Biochemist: The target is the GrdX protein from unclassified Bacillota, with this sequence: MEQRRRHYIVVTNNPLVAEKWPNEAQLVDGDPGCVFAAVRDLVHRGHRLLTHPLAGSVKPNESPYRSVIVTREPEPRIQPGIQPGAPRSAAPSADPAAAPGASVDLDSLRLIEAALSTLGKLVKTSGLRYARAGGRWLPPEVDQDYRLLDADLMESAVESLNDSRR

The starting minibinder is: DKHEEYFKEVLKELKKNGELEDIVSIYHQLSDSFFFHVLRVVFYQIFGEALGAKAAKVLQKRFKKYIKEEYQ

A model of the two together, with the target as the first chain:
Amino acid sequence: MEQRRRHYIVVTNNPLVAEKWPNEAQLVDGDPGCVFAAVRDLVHRGHRLLTHPLAGSVKPNESPYRSVIVTREPEPRIQPGIQPGAPRSAAPSADPAAAPGASVDLDSLRLIEAALSTLGKLVKTSGLRYARAGGRWLPPEVDQDYRLLDADLMESAVESLNDSRR
Amino acid sequence: DKHEEYFKEVLKELKKNGELEDIVSIYHQLSDSFFFHVLRVVFYQIFGEALGAKAAKVLQKRFKKYIKEEYQ
Repeated sequence: MEQRRRHYIVVTNNPLVAEKWPNEAQLVDGDPGCVFAAVRDLVHRGHRLLTHPLAGSVKPNESPYRSVIVTREPEPRIQPGIQPGAPRSAAPSADPAAAPGASVDLDSLRLIEAALSTLGKLVKTSGLRYARAGGRWLPPEVDQDYRLLDADLMESAVESLNDSRR
Repeated sequence: DKHEEYFKEVLKELKKNGELEDIVSIYHQLSDSFFFHVLRVVFYQIFGEALGAKAAKVLQKRFKKYIKEEYQ
């Protein structure tokens, strides 16, 4: 049976999120930095952030899991069609690696770059470092707590996005 | 008693950077499951050990009372 696809994707390293949204999730193998890097690549291709990369976590520097929602397709309204005085989103010379013909949303880019910078500082200054085995040294119940928290926040964000049509 | 001391330490941690106020602002939308997991994660971040499920439920009940009393 063919179903209409949602207009967003969920970039995540959380297996519970990938299970819950199998048609929207892009599962990233790695730590939260890997998730943010994948989101940054999508922003350079013209996707916009629909959630803040650091939002929804009580202690973002300590969770091994991140989920970020972006537009599934580059939005046609990202194109400067109505406002010829092209604002921040029409700055094509910022990165020569940007996809040809795509317009990069500079607000999304600023947010994801700031999130990557913040994450790097927190990892360096926190006394809690994850082993390179992806945080498996955490007690299993705490690891499950982090997975469930991230999934619950994503459920709330997805419900808000789905409800916006009303 | 020890449960009240746990409550005070977790409350202090949640008040940092306005995190408690963020939780309260969406409190009616939070499931009991979400709040339970928040409290257990924060306890681990403070004490380095997993809080058992019975103690976590006691802590959650204490927080629900606090939020009702402070943020009616």

All structures and binding effects here are computed rather than measured, and may be mistaken.

What happens with E19Y, I26M and L30F together in the binder?

Structural biologist: They give a predicted gain, and this variant becomes the reference. Neither I26 nor L30 makes lasting contact with the target, whereas M26 rests against target S57 and V58, and F30, in a loop, meets target L149, D152 and L153. Binder position 19 loses its faint contact with target V58 and K59. The binder also shifts, and its S31 gains hydrogen bonds to target D152. Better coverage of nonpolar surface may help, but this comparison cannot separate the substitutions.

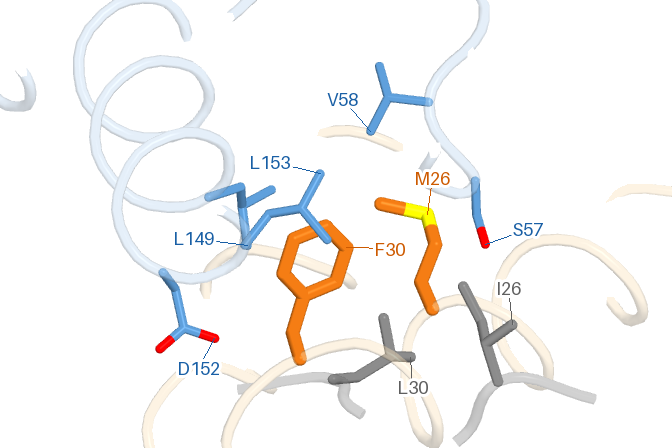
L30F and I26M near target S57, V58, L149, D152 and L153, with the old binder overlaid on the new pose, old side chains gray, new ones orange and target residues blue. These views use one predicted model apiece and draw its polar contacts as dashes; a bond that most other predictions lack is treated as absent in the text.

Biochemist: From there, what about S25K, Q45E and E49K?

Structural biologist: That variant scores far below the reference. Binder positions 25 and 26 both lose touch with target S57. E45 gives up glutamine's hydrogen bond to target Y146 and forms a salt bridge with target R129, but sits near the target's negative E62. K49 still touches target P139 and removes a like-charge pairing with target E141. The cost at position 45 may outweigh the favorable charge changes, though it is not isolated.

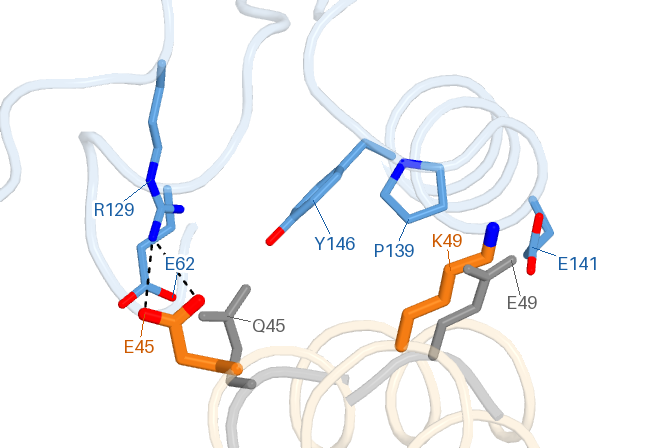
Q45E and E49K with target E62, R129, P139, E141 and Y146.

Biochemist: And Y44K alone?

Structural biologist: A large predicted loss. Y44, on binder helix 3, lies against the target's nonpolar L138, P139 and V142. With lysine the binder cannot be placed reliably, so there are no new contacts to read. A flexible, charged chain probably covers this patch poorly.

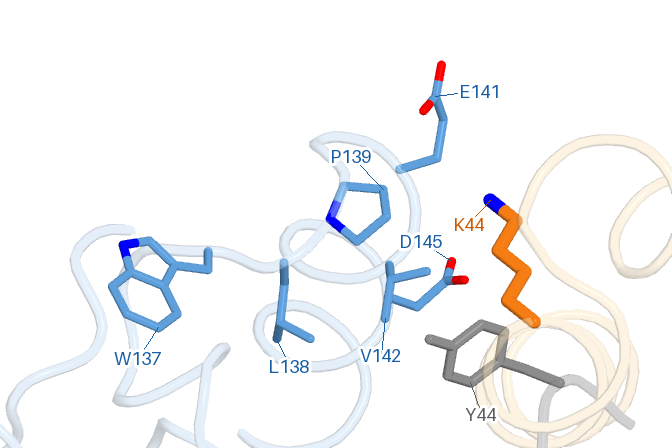
Y44K beside target W137, L138, P139 and V142.

Biochemist: How does F30Y fare?

Structural biologist: It scores above the reference and replaces it. Both rings contact target L149, D152 and L153, and the added hydroxyl has no evident hydrogen-bond partner. Elsewhere, binder Y19 gains a hydrogen bond to target E62, which binder Q45 now touches too. Those adjustments may contribute, but the local contacts do not explain the gain.

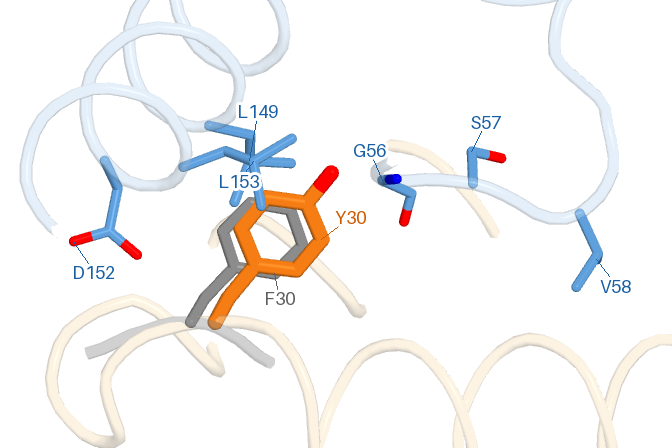
F30Y among target V58, L149, D152 and L153.

Biochemist: With Y30 in place, what does F34L do?

Structural biologist: It brings a predicted gain and is carried forward. On binder helix 3, F34 contacts target L148 and D152, while L34 contacts L149 and D152. The smaller, branched side chain may fit better against target L149, even though binder H37 loses contact with that leucine and binder Q45 with target E62.

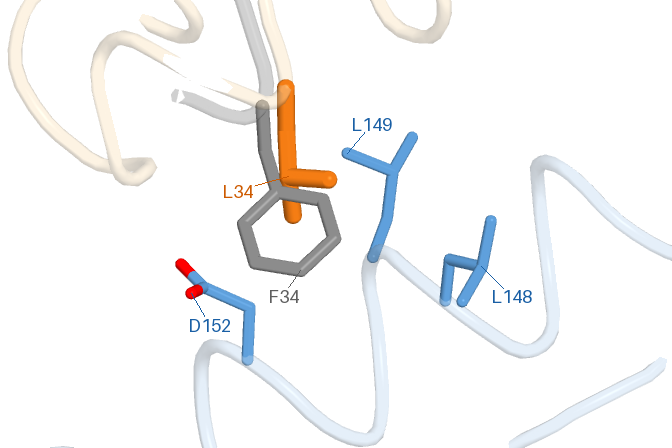
F34L with target L148, L149 and D152.

Biochemist: What about Y44D?

Structural biologist: It scores far below the reference. The ring that covers target L138, P139 and V142 is gone, and no dependable bound arrangement emerges. Since both charges fare badly here, the likely problem is the loss of a broad nonpolar surface.

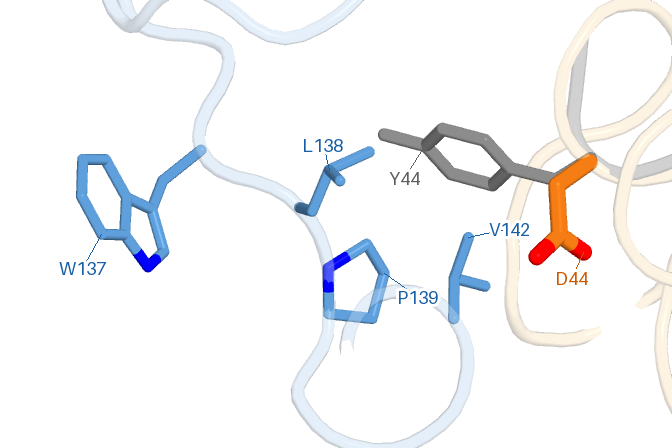
Y44D overlaid on the reference pose, near target W137, L138, P139 and V142.

Biochemist: How does V38L compare?

Structural biologist: It is a predicted loss, so valine stays. V38, on binder helix 3, only grazes target L149, and leucine merely adds a faint contact with target V58. Binder Y19 meanwhile trades its hydrogen bond to target R129 for contact with target K59. The extra bulk may disturb nearby packing, but the contacts offer no clear cause.

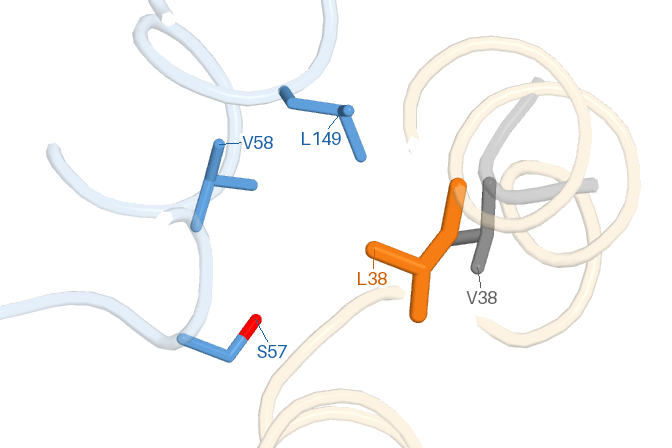
V38L near target S57, V58 and L149.

Biochemist: What comes of combining Y19E, L34F and H37R?

Structural biologist: A large predicted loss. E19 swaps the hydrogen bond to target R129 for a salt bridge with target K59, R37 replaces histidine's hydrogen bond to target D145 with a salt bridge, and F34 adds contact with target L153. However, the binder shifts: its Y30 leaves target L149 and D152, and its S31 loses a backbone hydrogen bond to that aspartate. New salt bridges apparently cannot make up for an unseated loop, although no single substitution can be blamed.

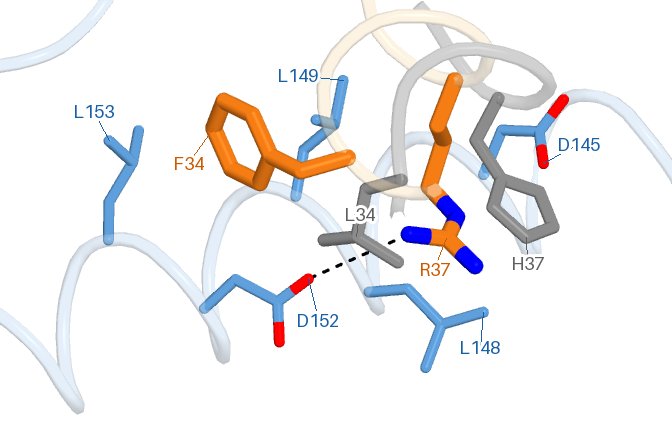
H37R and L34F with target D145, L148, L149, D152 and L153.

Biochemist: And E49W?

Structural biologist: This scores far below the reference. E49, on binder helix 4, rests on target P139, close to the negative E141. Tryptophan removes that possible repulsion but finds no stable contact of its own. The binder moves, and its Y30 again loses target L149 and D152, suggesting that the cost spreads across the interface.

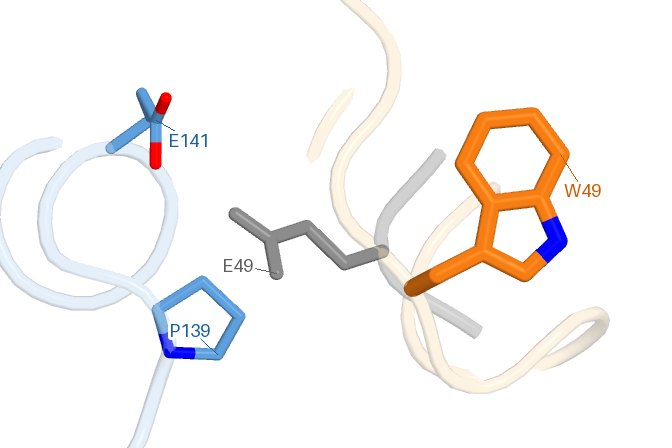
E49W beside target P139 and E141.

Biochemist: What do Q29Y, H37S and E49F do together?

Structural biologist: They produce a large predicted loss. In the reference, binder Q29 hydrogen-bonds to the backbone and side chain of target S57, binder H37 bonds to target D145, and binder E49 touches target P139. The variant has no trustworthy placement. Disturbing several contacts at once may be responsible, but their shares are unknown.

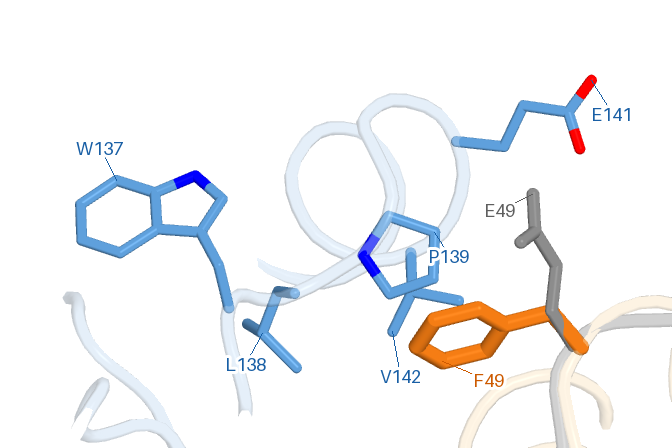
E49F overlaid on the reference pose, near target L138, P139, E141 and V142.

Biochemist: How about Q29E, Y30L and Y44Q?

Structural biologist: That combination scores far below the reference, and its bound position is uncertain. It puts a charge on the partner of target S57 and removes two rings, one against target V58, L149 and D152, the other against target L138, P139 and V142. The earlier substitutions at binder position 44 make Y44Q a suspect, without isolating it.

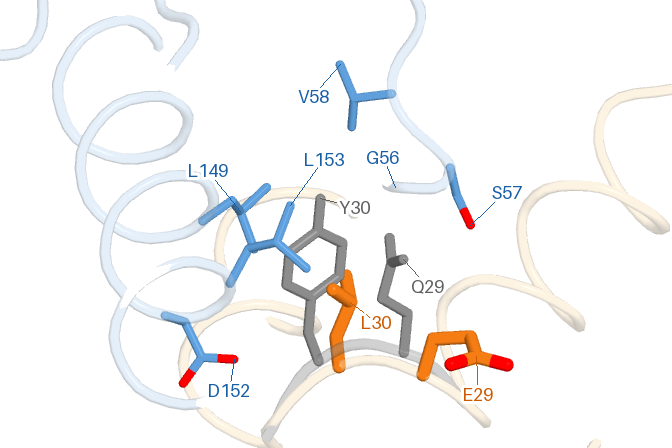
Y30L and Q29E overlaid on the reference pose, with target S57, V58, L149, D152 and L153.

Biochemist: What happens with M26I, restoring the starting residue?

Structural biologist: The predicted loss is large. M26, on binder helix 2, now only brushes target S57, V58 and L149, while isoleucine settles against V58 alone. Binder Y30 gains a hydrogen bond to the target G56 backbone, but binder V41 loses target L149 and binder Y19 loses target R129. This reversal shows that methionine matters in the current design, perhaps because its flexible chain fits where a beta-branched one cannot.

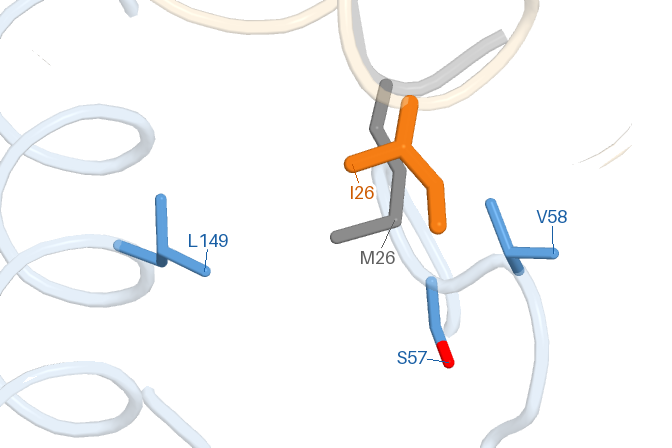
M26I with target S57, V58 and L149.

Biochemist: And Y30W?

Structural biologist: It scores far below the reference. Tryptophan keeps target L149 and D152, adds G56 and L153, and hydrogen-bonds to the L149 backbone, while losing tyrosine's contact with target V58. The larger ring may fit awkwardly, but the contacts do not account for so large a drop.

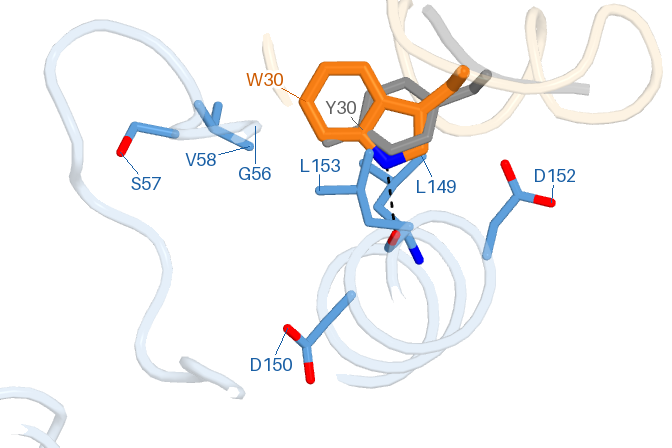
Y30W among target G56, V58, L149, D152 and L153.

Biochemist: What does V41S change?

Structural biologist: It scores about level with the reference, which keeps valine. V41, on binder helix 3, contacts target D145, Y146 and L149. Serine retains only Y146, adding a hydrogen bond to it through the binder backbone, which may offset the lost packing. Binder Y19 also loses its bond to target R129, so that bond alone is unlikely to explain the earlier losses.

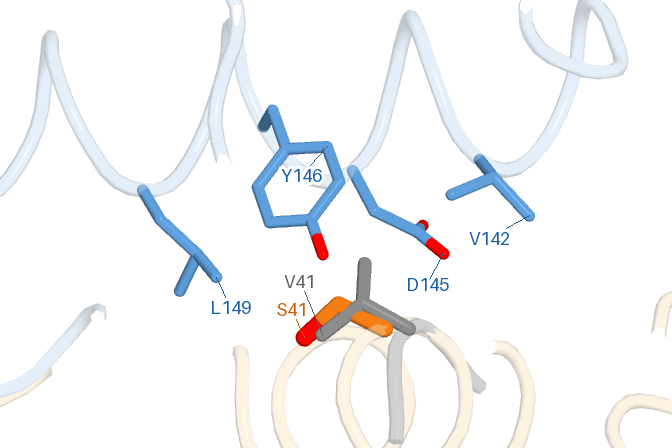
V41S near target V142, D145, Y146 and L149.

Biochemist: How does Q45H do?

Structural biologist: The prediction is essentially unchanged, and glutamine stays. In this reference, Q45 on binder helix 3 only skims target R129 and Y146. Histidine lies against the arginine and hydrogen-bonds to the tyrosine. These contacts may simply repay the cost of taking polar groups out of water.

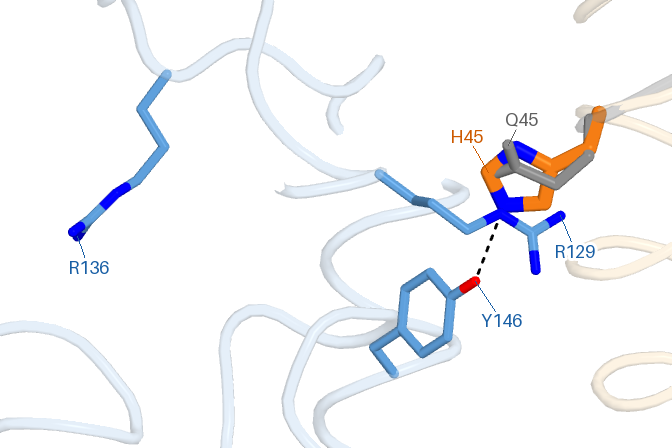
Q45H with target R129, R136 and Y146.

Biochemist: What about S31R?

Structural biologist: There is no clear predicted gain or loss, so it is not adopted. In the binder loop, S31 hydrogen-bonds to target D152 through both backbone and side chain. Arginine keeps the backbone bond and forms salt bridges with target D152 and E155. The shared backbone bond may matter more than the choice of side chain.

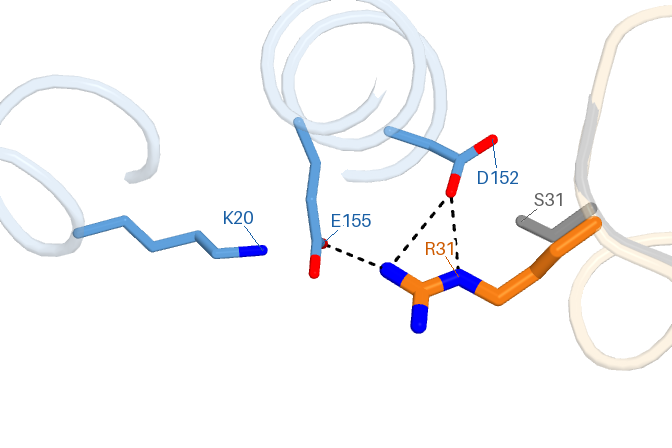
S31R near target K20, D152 and E155.

Biochemist: And H37D?

Structural biologist: A large predicted loss. H37, on binder helix 3, hydrogen-bonds to target D145 and leans on target L148. The aspartate variant yields no reliable complex. It probably forfeits those interactions while setting one negative charge beside another.

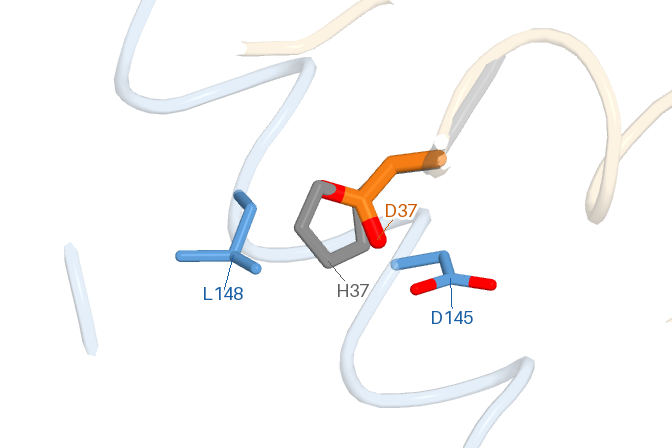
H37D overlaid on the reference pose, beside target D145 and L148.

Biochemist: What is the effect of Q29K, Y30F and R40E?

Structural biologist: The variant scores far below the reference and cannot be positioned with confidence. R40, on binder helix 3, forms a salt bridge with target D145 and touches target E141, so glutamate would plausibly be repelled. Q29K also replaces the amide bonded to target S57, and Y30F undoes an earlier gain. Any of them could contribute.

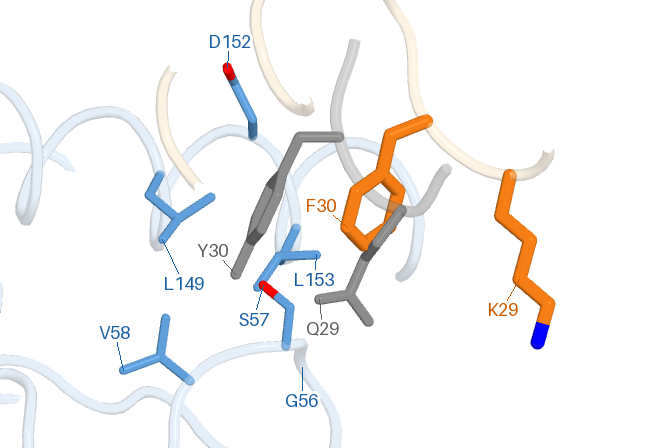
Y30F and Q29K with target G56, S57, V58, L149, D152 and L153.

Biochemist: Which design comes out best overall?

Structural biologist: The reference established by F34L. It carries E19Y, I26M, L30Y and F34L relative to the start, scores far above that design, and has a confidently predicted interface.

Its sequence is: DKHEEYFKEVLKELKKNGYLEDIVSMYHQYSDSLFFHVLRVVFYQIFGEALGAKAAKVLQKRFKKYIKEEYQ

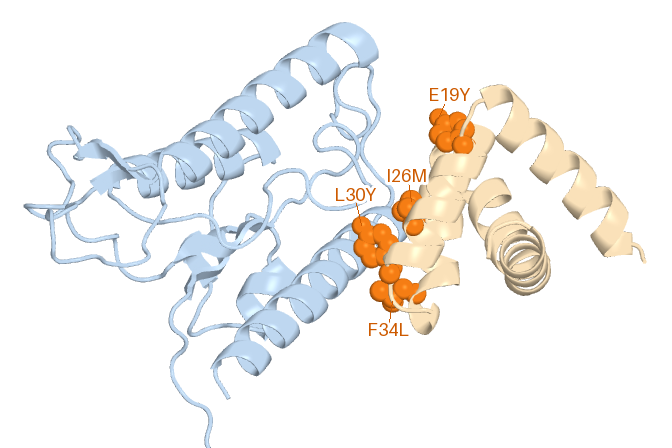
The whole final complex, with the target pale blue, the binder pale orange and side chains that differ from the start as orange spheres.

Biochemist: So what does this target want from a binder?

Structural biologist: The predictions favor well-fitted cover for two nonpolar patches. Binder Y44 covers target L138, P139 and V142. Around target V58 and L149, single substitutions favor methionine over isoleucine at binder position 26, tyrosine over phenylalanine or tryptophan at 30, leucine over phenylalanine at 34, and valine over leucine at 38.

The favored design also supplies polar partners: binder H37 and R40 for target D145, the backbone of binder position 31 for target D152, and binder Q29 for target S57. The individual value of binder Q29, R40 and Y19 remains uncertain, since they change only in combinations. Binder positions 31, 41 and 45 tolerate arginine, serine and histidine respectively, without predicted benefit.

The predictions argue against charged replacements for binder Y44, acidic residues facing target D145, and tryptophan at binder position 30 or 49. They favor keeping the binder's loop and helix 3 seated together over adding bulk or salt bridges.